Mutating a nanobody against dihydroorotate dehydrogenase

The target is a protein from Bacillales annotated as dihydroorotate dehydrogenase, and the sequence used here may be just one domain of it.

Target sequence: MASILVVGADHLGNMPEHLADIGFDEVMHMSGRKCQMVRKGIPDKVDAVLVLTDYVNHNLTKAIKQQAKEQEVPIYYAKRSWCSVKKALCACADTCEWLNDRKEALP

The site spans helices, strands and loops, and mixes nonpolar and aromatic side chains with charged ones. The binder is a nanobody (VHH) with three variable loops, CDR1 to CDR3, and at the outset it cannot be placed reliably on the target.

Starting nanobody: QLQLVESGGGLVQAGGSMRLSCAASGSGPTIFSGWHRQAPGKQRELVAAILGSEPYYDDSVKGRFTISRDNTKNTVYLQMNSLKVEDTAVYYCARTVLSPEQELYWGQGTQVTVSS

All structures and binding effects described here are computed, not observed in an experiment. Residues are numbered sequentially along each chain, without an antibody numbering scheme. Every mutation is in the binder, and each mutant is made from and compared with the current lead, meaning the best design so far.

What does Q102P, in CDR3, do for the starting design? Predicted binding is unchanged. Proline restricts a loop's backbone, but the nanobody finds no dependable position with either residue, so there are no contacts to compare. The starting design remains the current lead.

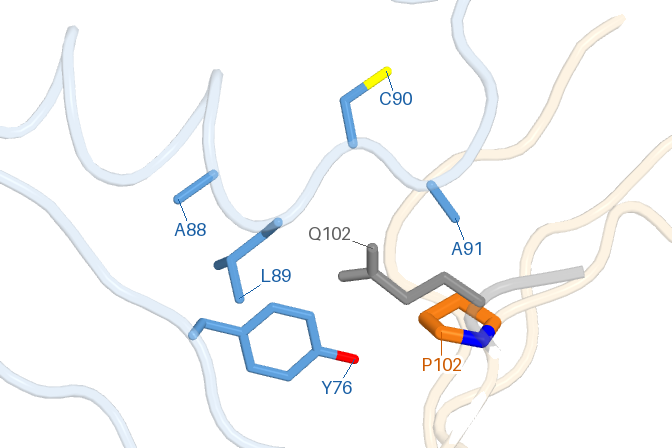
Q102P is shown with target Tyr76 and Ala88 to Ala91, with the old side chain in gray, the new one in orange and target residues in blue. Here and below, any dashes link polar atoms that lie close in one sampled model; a bond that most other predictions lack is treated as absent in the text.

What happens when P29L in CDR1 is paired with L98I in CDR3? Predicted binding is improved, and this mutant becomes the current lead. A defined pose appears, with binder Leu29 against target Gly23 and Phe24, and binder Ile98 against target Phe24, Pro74 and Tyr76. Both aliphatic side chains plausibly suit this nonpolar patch, although this mutant alone cannot separate their contributions.

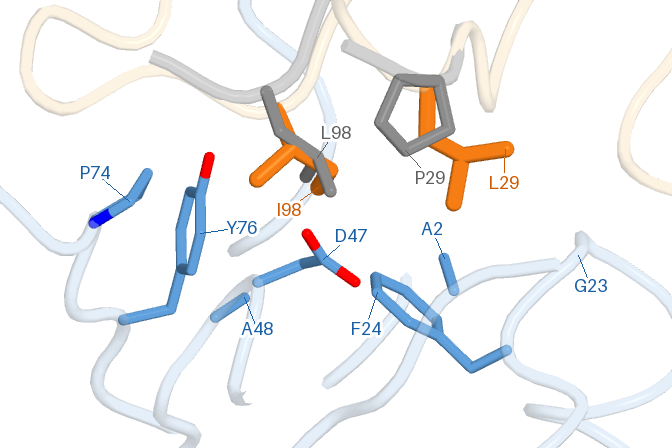
P29L and L98I are shown with target residues including Gly23, Phe24, Pro74 and Tyr76.

How does the combination of Y57N in CDR2 and I98Y in CDR3 fare? It is predicted to be strongly deleterious. Binder Tyr57 only grazes target Trp98, whereas binder Ile98 sits on the target's Phe24 patch, and the mutant has no reliable pose. A bulky tyrosine may fit that patch poorly, but either mutation could be responsible, and neither is kept.

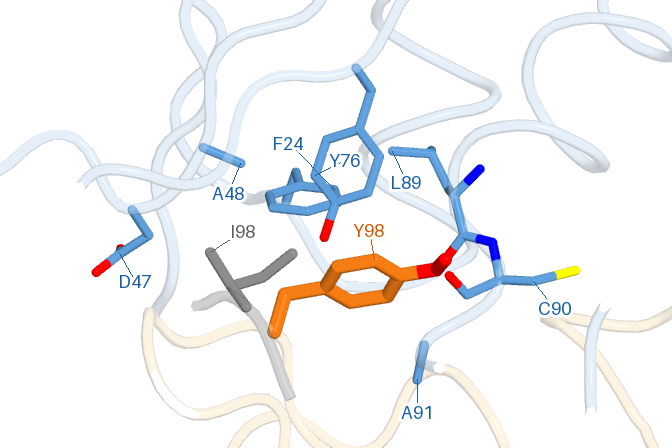
I98Y is shown with target residues including Phe24, Asp47, Ala48 and Tyr76.

What follows from L51G, in CDR2? Predicted binding is much weaker. Binder Leu51 rests against target Ile22 and Lys86, and with glycine the nanobody no longer settles into place. Removing the side chain both takes away nonpolar contact and frees the backbone, either of which could matter.

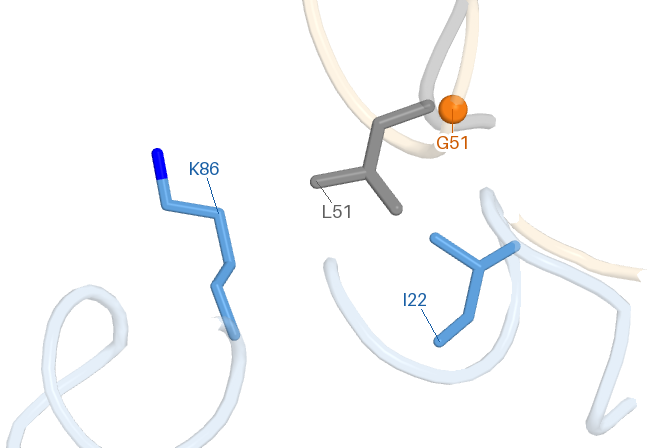
L51G is laid onto the earlier design's pose, beside target Ile22 and Lys86.

What if I98L restores the original CDR3 residue? The mutation is predicted to be neutral, so isoleucine stays. Leucine keeps the contacts with target Phe24, Pro74 and Tyr76 and adds Asp47 and Ala48, to no evident benefit. Because this mutant differs from the start only by P29L, that mutation probably supplies most of the earlier gain.

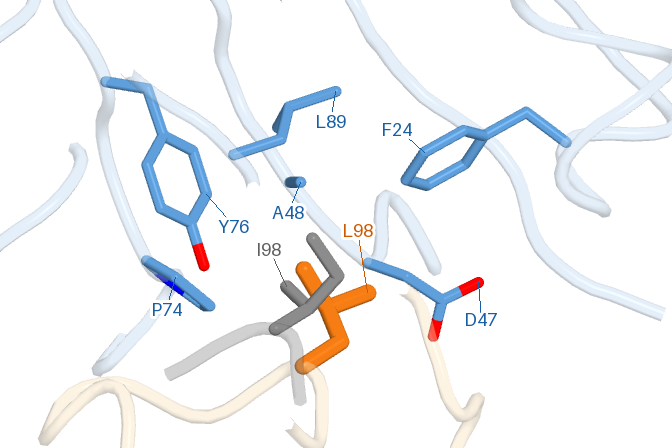
I98L is shown with target Phe24, Asp47, Ala48, Pro74, Tyr76 and Leu89.

How does E103Y, in CDR3, compare? It leaves predicted binding about the same and is not adopted. Binder Glu103 has no persistent target partner here, and tyrosine merely brushes target Ala91, probably burying too little of its ring to matter.

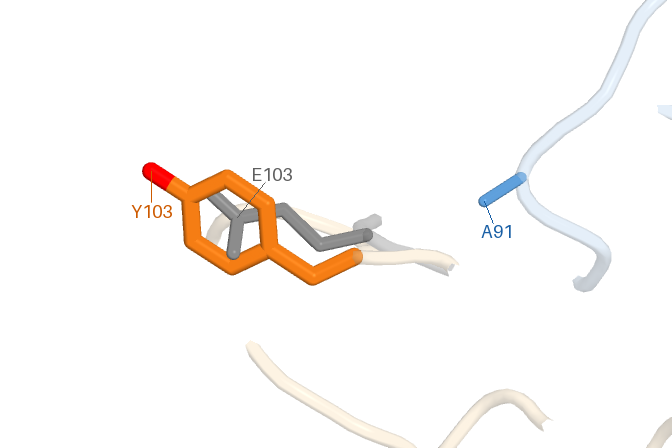
E103Y is shown with target Ala91.

What is the effect of L51K in CDR2? The predicted effect is strongly negative. In place of leucine's contacts with target Ile22 and Lys86, there is no trustworthy pose at all. A likely reason is that lysine brings a positive charge next to a nonpolar side chain and another positive charge.

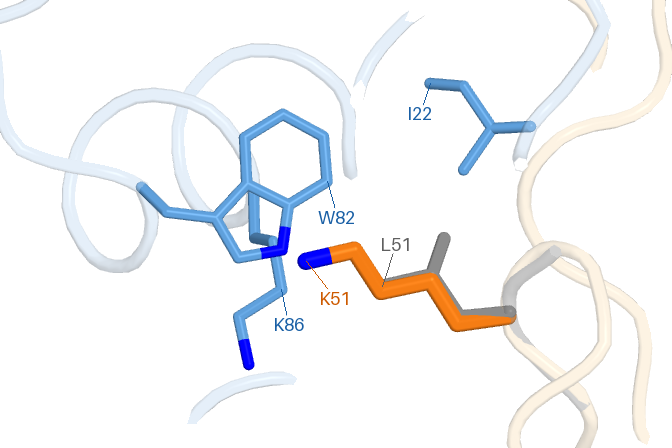
L51K is laid onto the earlier design's pose, beside target Ile22, Trp82 and Lys86.

What do I98L and E103Y do together in CDR3? Predicted binding is unchanged, as it is for each alone. Binder Leu98 keeps target Phe24 and Tyr76, adds Asp47 and Ala48, and loses Pro74. Target Ala91 gains a contact from binder Gln102 and a light touch from the new tyrosine. These exchanges bring no apparent advantage, and the current lead stands.

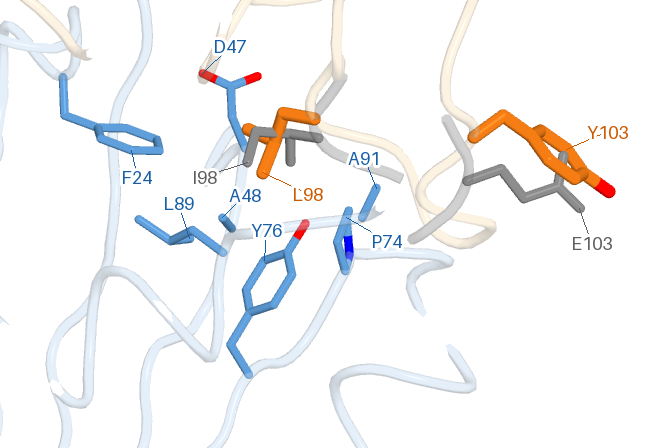
I98L and E103Y are shown with target residues including Phe24, Pro74, Tyr76 and Ala91.

How does the design respond to L51A in CDR2? This mutation is predicted to be harmless, though it is not carried forward. Alanine only skims target Asp21 and Ile22, giving up leucine's packing against Ile22 and Lys86, and the nanobody shifts. Binder Phe32 leaves target Thr95 for Lys86 and Leu89, binder Glu54 gains a salt bridge to target Lys86, and binder Arg69 loses its hydrogen bond to the target's Asp21 backbone. The new contacts may offset the losses, with alanine avoiding both glycine's flexibility and lysine's charge.

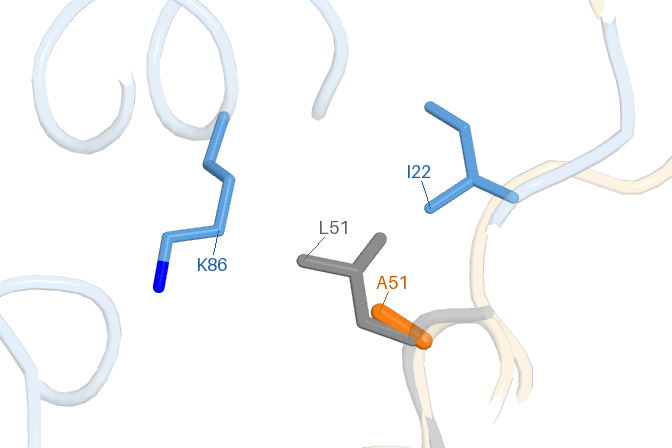
L51A is shown with target Ile22 and Lys86.

What comes of F32H in CDR1 together with G52A in CDR2? Predicted binding is sharply reduced. In the current lead, binder Phe32 lies against target Thr95 and Leu99, and binder Gly52 just reaches target Asp21 and Ile22; the mutant cannot be placed with confidence. Histidine may be too polar, or alanine may disturb the loop, but the effects cannot be separated here.

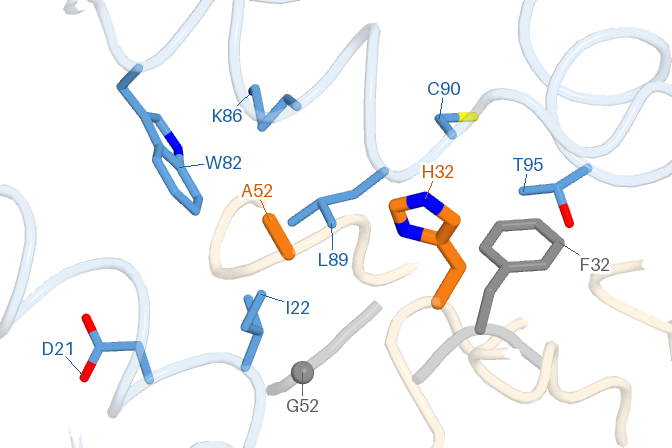
F32H and G52A are shown with target residues including Asp21, Ile22, Cys90 and Thr95.

What about P55I, further along CDR2? It is predicted to be beneficial and joins the current lead. Proline has no lasting target contact and isoleucine only grazes target Leu106, so the gain may be indirect, perhaps through release of proline's backbone constraint. Neighboring binder Glu54 now forms a hydrogen bond to target Trp82 and a salt bridge to Lys86. Elsewhere, binder Leu29 trades target Gly23 for Ala2, while binder Arg69 and Gln102 let go of target Asp21 and Tyr76, respectively.

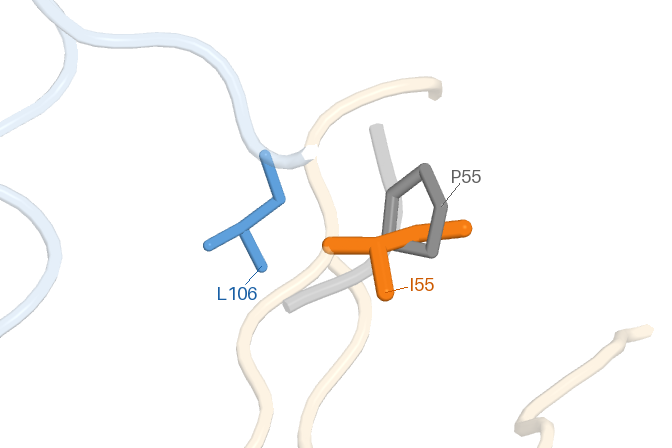
P55I is shown with target Leu106.

How does F32M, in CDR1, turn out? Predicted binding is essentially unchanged, and phenylalanine is retained. The ring now contacts target Cys90 and Trp98, whereas methionine contacts Cys90, Cys92 and Thr95. A flexible nonpolar side chain seems able to stand in for an aromatic one here.

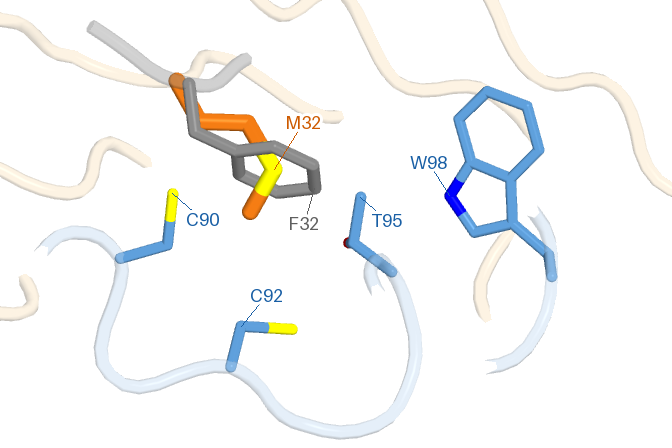
F32M is shown with target Cys90, Cys92, Thr95 and Trp98.

What happens when E54D shortens an acidic side chain in CDR2? Predicted binding is weaker. Aspartate keeps the salt bridge to target Lys86 but loses glutamate's packing against that residue and its hydrogen bond to target Trp82. A new contact with target Trp98 does not compensate, nor do those of binder Leu29 with target Gly23 and binder Gln102 with target Tyr76. Glutamate's extra methylene probably provides the reach to engage both polar partners.

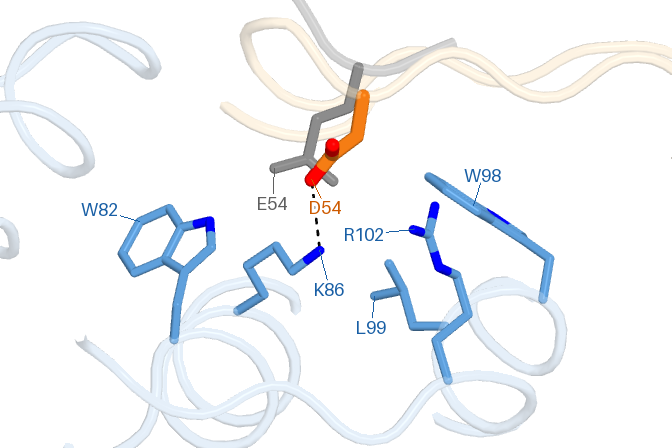
E54D is shown with target Trp82, Lys86, Trp98, Leu99 and Arg102.

What does G52K do in the same loop? It is predicted to be very harmful. Where glycine hardly meets target Asp21 and Ile22, lysine lies against both and hydrogen-bonds to the Asp21 backbone. However, the backbone of binder Ser53 loses its own hydrogen bond to target Asp21, and binder Leu29 moves from target Ala2 to Gly23. Glycine may permit a loop shape that is worth more than the added contacts.

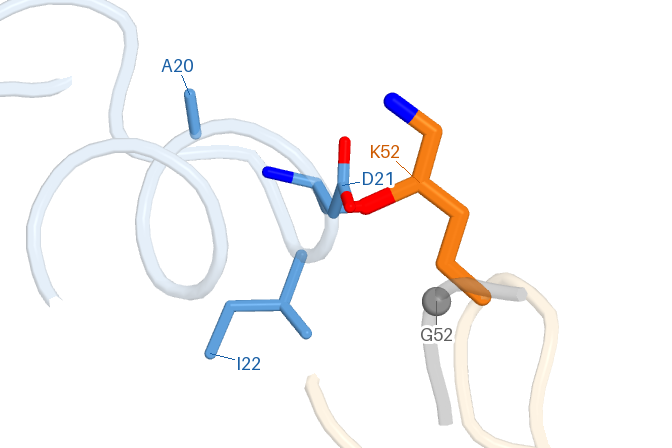
G52K is shown with target Ala20, Asp21 and Ile22.

How does T96I, near the start of CDR3, perform? Predicted binding is stronger, making this mutant the current lead. Threonine only brushes target Leu89 and Cys90, while isoleucine nestles against Cys90, Cys92 and Ala93. It keeps threonine's branching but replaces the hydroxyl with a larger nonpolar group, which likely suits this target loop. Binder Leu29 also regains target Gly23, and binder Phe32 loses target Cys90.

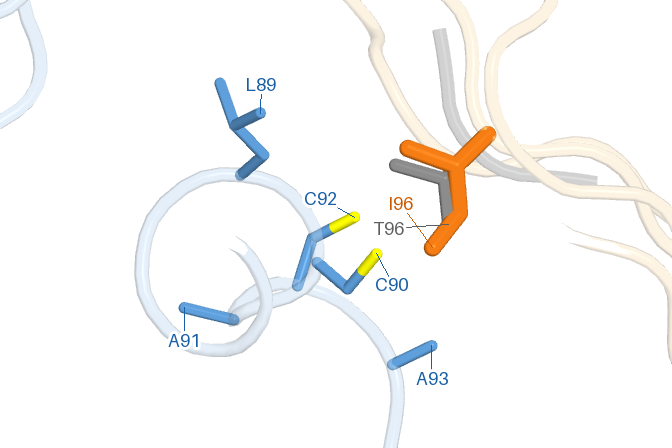
T96I is shown with target Leu89, Cys90, Ala91, Cys92 and Ala93.

What does I98L do in this version of CDR3? The predicted effect is negative, so isoleucine remains. Leucine adds target Asp47, Ala48 and Pro74 to isoleucine's contacts with Phe24 and Tyr76, but the nanobody moves. Binder Leu29 and Glu103 lose target Ala2 and Cys92, respectively, while binder Phe32, Leu46 and Gln102 pick up target Cys90, Thr95 and Tyr76. The same swap is predicted to be neutral in the earlier lead, so its cost appears to depend on the rest of the interface.

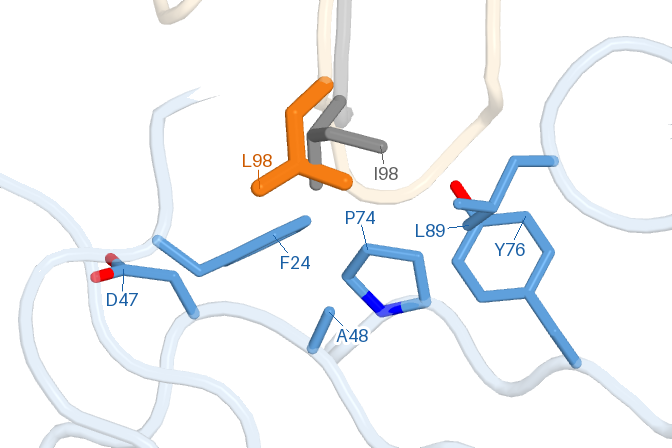
I98L is shown with target Phe24, Asp47, Ala48, Pro74, Tyr76 and Leu89.

What is the result of L51M in CDR2? It is predicted to be helpful and is kept. Methionine preserves leucine's contacts with target Ile22 and Lys86 and extends to Cys90. Its longer, flexible chain probably fills the space more fully without introducing a charge.

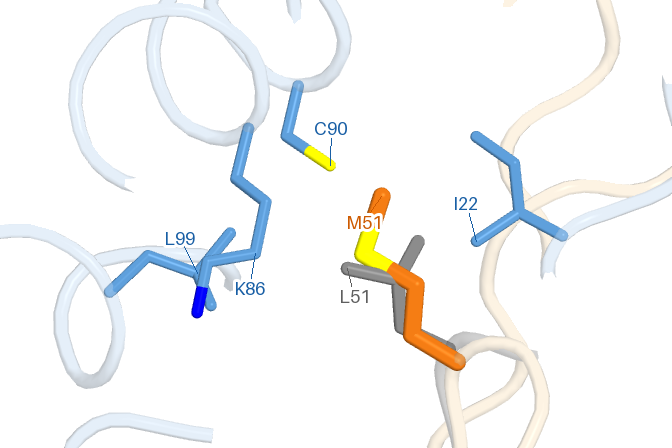
L51M is shown with target Ile22, Lys86, Cys90 and Leu99.

This mutant is the best design overall, carrying P29L, L51M, P55I, T96I and L98I. Its predicted binding is far stronger than that of the start, and its interface is modelled with confidence.

Final nanobody: QLQLVESGGGLVQAGGSMRLSCAASGSGLTIFSGWHRQAPGKQRELVAAIMGSEIYYDDSVKGRFTISRDNTKNTVYLQMNSLKVEDTAVYYCARIVISPEQELYWGQGTQVTVSS

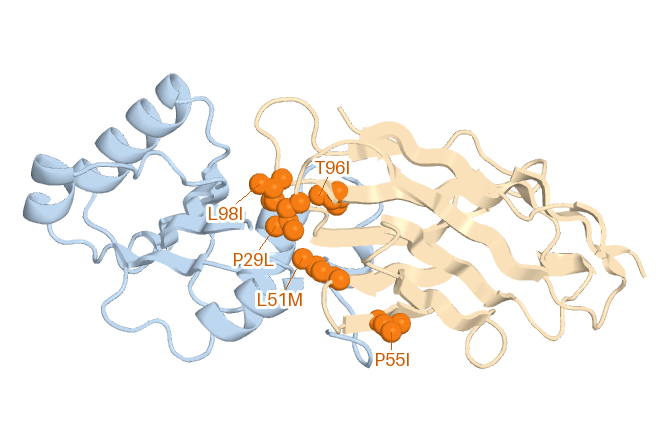
The whole final complex is shown with the target in pale blue, the binder in pale orange and the side chains that differ from the start as orange spheres.

For this target, the predictions favor nonpolar side chains at binder positions 29, 51, 96 and 98. Leu29 and Ile98 cover the patch around target Phe24, Met51 spans target Ile22, Lys86 and Cys90, and Ile96 meets target Cys90 and Cys92. Binder position 32 accepts phenylalanine or methionine. Binder His36, Leu46, Ala49, Tyr56 and Trp106 add packing around target Thr95 and Trp98, although their preferences are untested.

The favored polar contacts center on CDR2, where binder Ser53 hydrogen-bonds to target Asp21 and binder Glu54 reaches target Trp82 and Lys86. Glycine at 52 and isoleucine in place of proline at 55 appear to support that arrangement.

The predictions argue against glycine or lysine at binder position 51, lysine at 52, aspartate at 54 and, once P55I and T96I are present, leucine at 98. They also disfavor Y57N with I98Y, and F32H with G52A, though only as pairs. Overall, they favor nonpolar side chains that fit the target while leaving the CDR2 hydrogen bonds and salt bridge intact.